Biochemist: A tryptophan in a loop of the target catches my eye at this site. The protein is a CBM20 domain-containing protein from Haematococcus lacustris, with this sequence: MESTKTTRTTVSPTAGDAVASPRLGQRSSCQQGSQGCAVHVTMHQKLEYGQVLKLVGSCKEMGQWQVEKANSMHWQEGDIWVATMQLAPGTYAFKAVVASSSGAMEPHWEAGFNRQLEVPEEAGRLNVVFQWESNSMTTTFFPGRQAQDNGG

The starting design is a 94-residue minibinder: VRRLLRQFRQELRDLMAQLKSMERQFKKMMKKLEKMMKKKMKKKGLSSSKISSSISSFKKKQRKKFKSYKKRWKKKGLSQLLTYYGKRLKKALQ

Structure prediction before any mutation:
């Protein structure tokens, strides 16, 4: 893949400029049929047996702030939690939540400012890395691969 | 200034939605645990009076923990929002 990699670290709202979710009432006929990105989220967190992590946020894929509608992250060896979702271009707000896999324990939400994820108009992949209640989040964008012809 | 105020209001709406979700899940959990406790205590032959008293004490303790957690959580969220938007509004008025 010949692509440029874009890495961006988003720091706490008290330190950053572009944390807010600016939704102006703009109607535009220029809205394109954008593909969006495959978003891969990773965090390292040791949890107790019967606990799972969820990404709970503003969009349907993250449950529209309803923990019960958000999908669980997947645990991997080394206490690494991953989630994959396809998101259209736009700005998304979310938090990590520790929930019971059985539903017998109340969810425990990240405190603080909502995490803001910007999905670009350009199709590709976004790798997102953060830690529980850390003020920073690292986003790396990998543009989509161009199709190659065998005769070309 | 107007854009900053709209963004601030949206962040507050999101915080409120999160609090509502948090409260809803706490109520569901308490309902489930109360049901399980009643079933277990009846199986052991405890009287209705003892069961009611034990559940009331448990609910009171859990509500206190939840209120404390919710208060700390809300304070941190509001503090960050006020600091961020306060700084930005001050700069925009210069």
């Amino acid at each position: 893949m010949e692509s440029t990699k874009t890495t961006r670290t988003t720091v706490s709202p008290t330190a950053g400029d572009a944390v807010a979710s600016p939704r102006l009432g703009q109607r535009s006929s220029c809205q394109q049929g954008s593909q969006g990105c495959a978003v891969h989220v990773t965090m390292h967190q040791k949890l107790e047996y019967g606990q799972v992590l969820k990404l709970v946020g503003s969009c349907k894929e993250m449950g529209q702030w309803q923990v019960e509608k958000a999908n669980s992250m997947h645990w991997q060896e080394g206490d690494i939690w991953v989630a994959t979702m396809q998101l259209a271009p736009g700005t998304y707000a979310f938090k990590a939540v520790v929930a019971s896999s059985s539903g017998a324990m109340e969810p425990h939400w990240e405190a603080g400012f909502n995490r803001q994820l910007e999905v670009p108009e350009e199709a590709g992949r976004l790798n997102v890395v953060f830690q529980w209640e850390s003020n920073s989040m690292t986003t790396t964008f990998f543009p989509g691969r161009q199709a190659q012809d065998n005769g070309g | 200034v107007r854009r900053l105020l709209r963004q601030f209001r949206q962040e507050l709406r999101d915080l409120m939605a999160q609090l509502k979700s948090m409260e809803r899940q706490f109520k569901k959990m308490m309902k489930k645990l109360e049901k399980m406790m009643k079933k277990k205590m009846k199986k052991k032959g405890l009287s209705s009076s003892k069961i009611s008293s034990s559940i009331s004490s448990f609910k009171k303790k859990q509500r206190k923990k939840f209120k404390s957690y919710k208060k700390r959580w809300k304070k941190k969220g509001l503090s960050q929002l006020l600091t961020y938007y306060g700084k930005r509004l001050k700069k925009a008025l210069q």

How do they meet?

Structural biologist: That tryptophan is the target's W109, in a long loop that both binder helices touch. The first helix also lies against the target's W65 and E68. All the structures and binding outcomes here come from computation, not from measurement.

Biochemist: What does E11N do in the binder's first helix?

Structural biologist: Predicted binding is essentially unchanged. The glutamate hydrogen-bonds to the target's N114 and Q116, whereas the shorter asparagine only grazes them and F113. The binder's Y85 gains a contact with F113, which may compensate. The starting design remains the incumbent, the best so far and the basis for the next candidate.

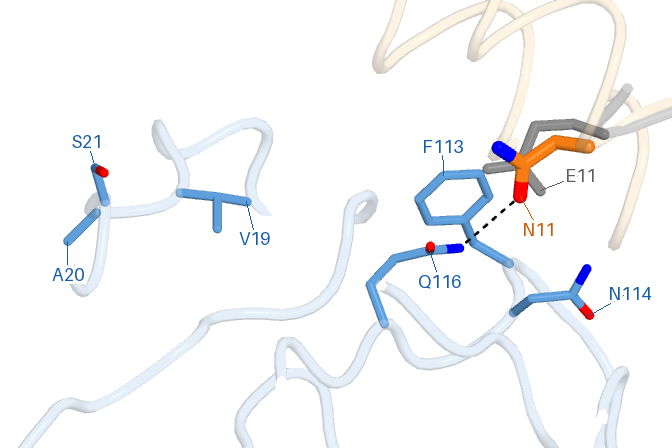
E11N near the target's F113, N114 and Q116, with the old side chain gray, the new one orange and target residues blue. The close-ups each come from a single predicted structure, whose polar contacts are dashed; the text goes by what most predictions agree on, which may be fewer bonds.

Biochemist: And S21H, further along that helix?

Structural biologist: It is predicted to impair binding severely. The serine hydrogen-bonds to the backbone of the target's W65 and rests against W109. With histidine, no reliable binding arrangement emerges. I infer that a ring is too bulky for this spot.

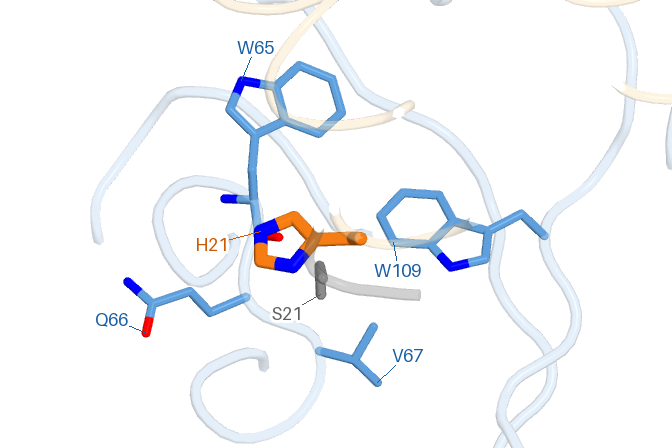
S21H with the target's W65, Q66, V67 and W109.

Biochemist: What about L81F, in the second helix?

Structural biologist: This substitution is predicted to impair binding. Both side chains touch the target's F113, but elsewhere the binder's E11 loses its hydrogen bond to N114, and its W73 loses contact with K95 and a hydrogen bond to the E110 backbone. The larger ring may nudge the binder out of place.

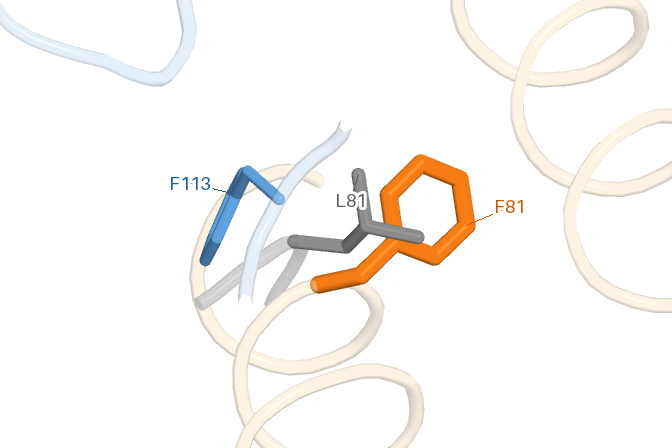
L81F beside the target's F113.

Biochemist: How does M29S fare?

Structural biologist: It makes no real difference to predicted binding, so methionine stays. In the first helix, it lies along the target's A104, M105 and E106. Serine still touches M105 and hydrogen-bonds to the backbone of G103 and M105, apparently a fair exchange for the lost packing.

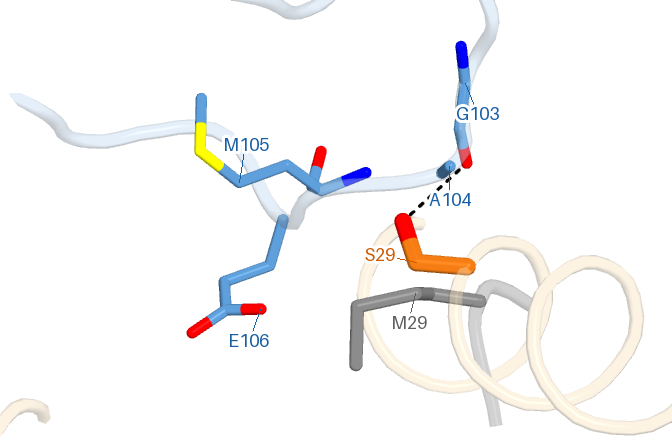
M29S with the target's G103, A104, M105 and E106.

Biochemist: What happens with F66H?

Structural biologist: That is predicted to improve binding, and the candidate becomes the incumbent. The phenylalanine, in the second helix, only skims the target's E106. Histidine sits against that glutamate and hydrogen-bonds to it. Its ring nitrogens can give a carboxylate the polar partner that phenylalanine cannot, which probably explains the gain.

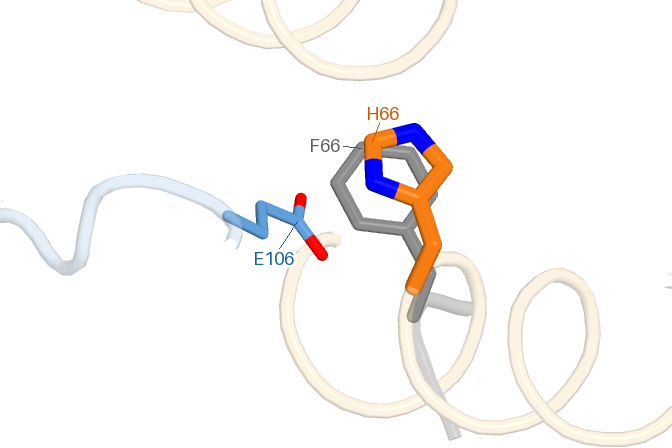
F66H beside the target's E106.

Biochemist: With H66 in place, what does L81S do?

Structural biologist: It is predicted to impair binding. Serine still touches the target's F113, and the binder's E11 even gains contact with N114, including a backbone hydrogen bond. Since phenylalanine also does worse here, I suspect F113 suits a medium-sized aliphatic partner, and serine offers too little nonpolar surface.

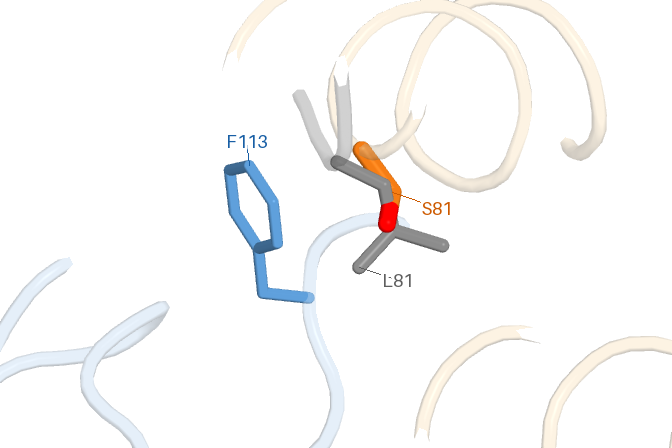
L81S beside the target's F113.

Biochemist: And S21W?

Structural biologist: Tryptophan is predicted to impair binding. The binder adopts another pose, in which residue 21 leaves the target's W65 and W109 and touches P13 instead. As with histidine, the likely reason is that a ring cannot fit where serine sits.

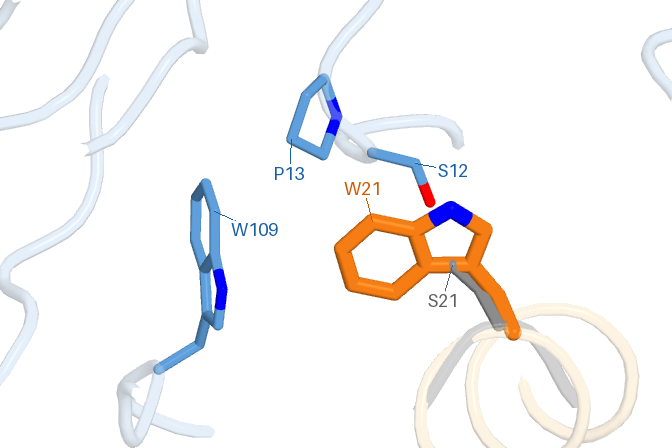
S21W with the target's S12, P13 and W109, with the old binder laid onto the new pose.

Biochemist: How does Y84F compare with the incumbent?

Structural biologist: The two are about level in predicted binding. This second-helix tyrosine, which touches the target's P13 in the starting design, lies against F113 in the incumbent. Phenylalanine does the same, so the hydroxyl seems dispensable.

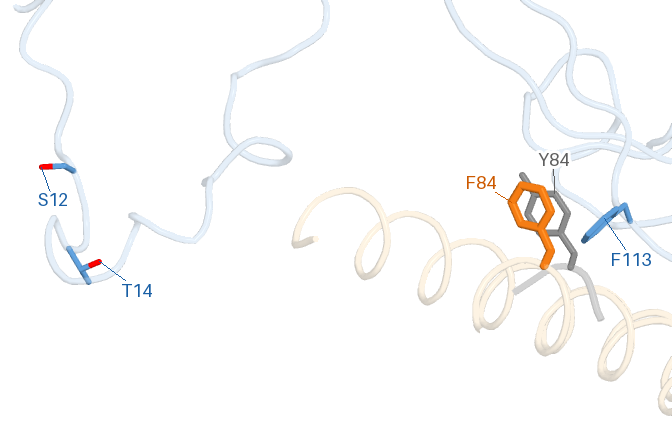
Y84F with the target's S12, T14 and F113.

Biochemist: And Y84H, at the same position?

Structural biologist: Again, predicted binding holds steady. Histidine keeps the contact with the target's F113, and the binder's Y85 now touches it too. Any of these rings appears adequate, and the incumbent keeps its tyrosine.

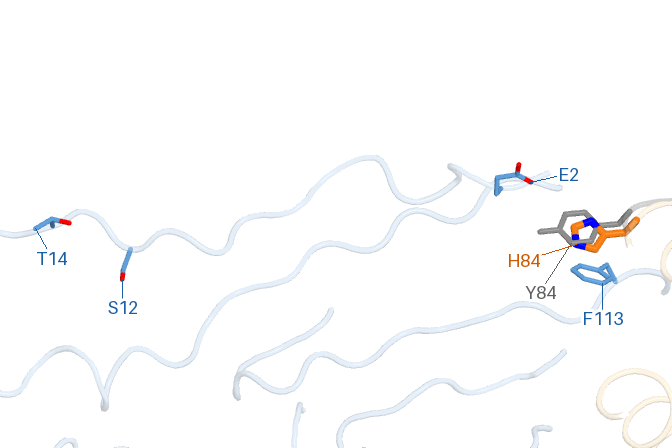
Y84H with the target's E2, S12, T14 and F113.

Biochemist: What does M22F do in the first helix?

Structural biologist: It is predicted to impair binding sharply. Phenylalanine touches the target's W109 just as methionine does, but the binder's S21 and W73 both lose contact with that tryptophan, and W73 also loses its hydrogen bond to the E110 backbone. The binder's Y84 picks up the target's P13. My reading is that flexible methionine fits among its neighbours around W109, while a rigid ring displaces them.

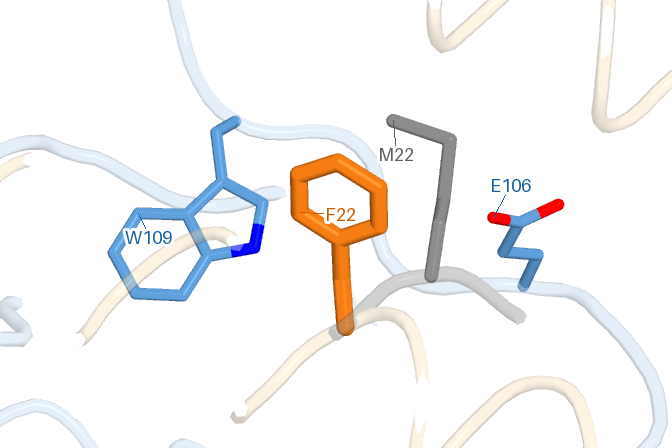
M22F with the target's E106 and W109.

Biochemist: What about the charge reversal E34K?

Structural biologist: Binding is predicted to stay much the same. Neither residue at this first-helix position makes a lasting contact with the target, which probably explains why the charge matters so little. The glutamate stays.

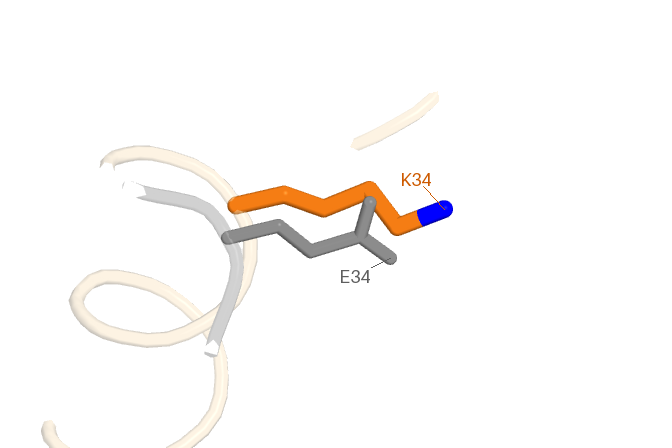
E34K, with no target residue close enough to be drawn.

Biochemist: And Y85L, in the second helix?

Structural biologist: No appreciable change in binding is predicted, so it is not carried forward. Neither side chain touches the target consistently. Elsewhere, the binder's E11 gains contact with the target's F113 while its Q18 stops packing against K95, with little apparent net effect.

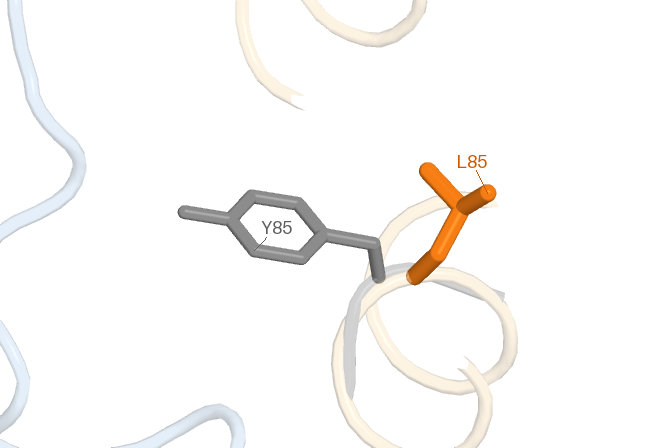
Y85L, with the old binder laid onto the new pose and no target residue close enough to be drawn.

Biochemist: How does F26H turn out?

Structural biologist: It leaves predicted binding about where it is, and phenylalanine stays. That first-helix ring already rests against the target's E106. Histidine keeps the contact and adds a hydrogen bond, while the binder's Q18 loses its packing against K95. Perhaps another hydrogen bond adds little when the binder's H66 already supplies one.

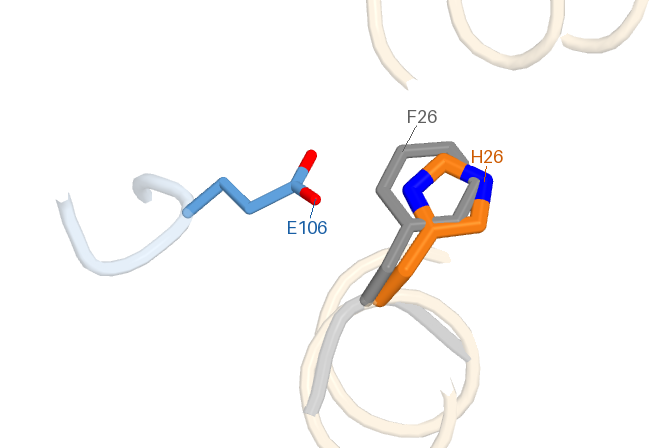
F26H beside the target's E106.

Biochemist: What about Y69K?

Structural biologist: Lysine is predicted to improve binding, making this candidate the incumbent. The tyrosine, in the second helix, lies against the target's H108 and hydrogen-bonds to the W109 backbone. Lysine instead forms a salt bridge with E106. The binder also loses hydrogen bonds from Q18 to K95 and from W73 to the E110 backbone, along with K76's contact with A111. Pairing the charges seems to outweigh those losses.

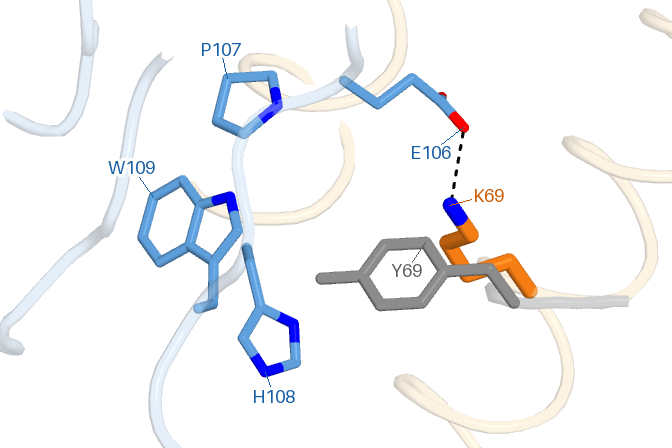
Y69K with the target's E106, P107, H108 and W109.

Biochemist: And S21N on that background?

Structural biologist: The prediction is for roughly equal binding, so serine stays. In the incumbent it touches the target's W109 and hydrogen-bonds to the backbone of W65 and V67. Asparagine keeps the V67 bond, gives up the W109 contact, nestles against W65 and Q66, and hydrogen-bonds to E68. A compact polar residue appears to fit where the rings do not.

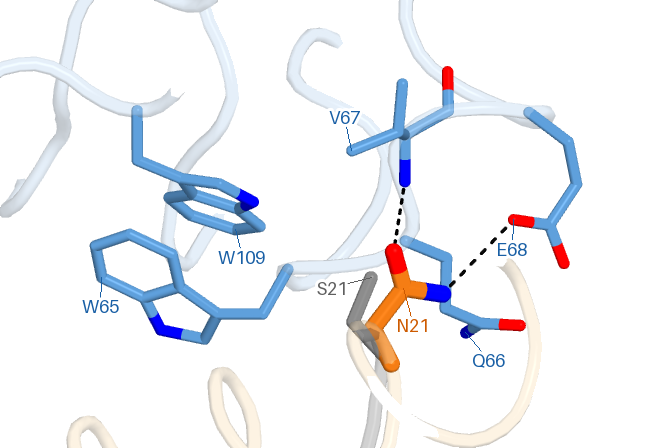
S21N with the target's W65, Q66, V67, E68 and W109.

Biochemist: Which design is best overall?

Structural biologist: The one carrying F66H and Y69K. It has a confidently modelled interface and is predicted to bind far better than the starting design: VRRLLRQFRQELRDLMAQLKSMERQFKKMMKKLEKMMKKKMKKKGLSSSKISSSISSFKKKQRKKHKSKKKRWKKKGLSQLLTYYGKRLKKALQ

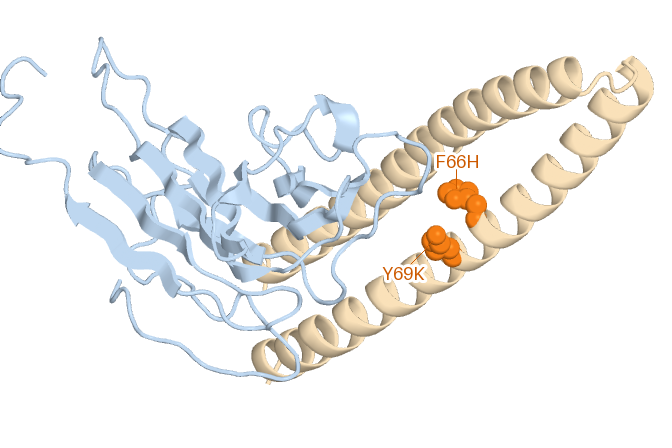
The final complex, with the target pale blue, the binder pale orange and the side chains that differ from the start as orange spheres.

Biochemist: So what does this target want from a binder?

Structural biologist: The predictions favor polar and positive partners for the target's E106: a hydrogen-bonding histidine at binder position 66 and a lysine at 69. Around the target's W109, they favor flexible methionine at 22 and a compact polar residue at 21, flanked by the binder's Q18 and W73. The target's F113 suits leucine at 81, with a choice of rings at 84.

The binder's D14 and A17 meet the target's W65, and its R24 and Q25 pair with E68, though no candidate tests those positions. Positions 11, 26, 29, 34 and 85 tolerate the substitutions tried. The predictions argue against rings at 21, phenylalanine at 22, and replacing the leucine at 81 with something as large as phenylalanine or as small as serine.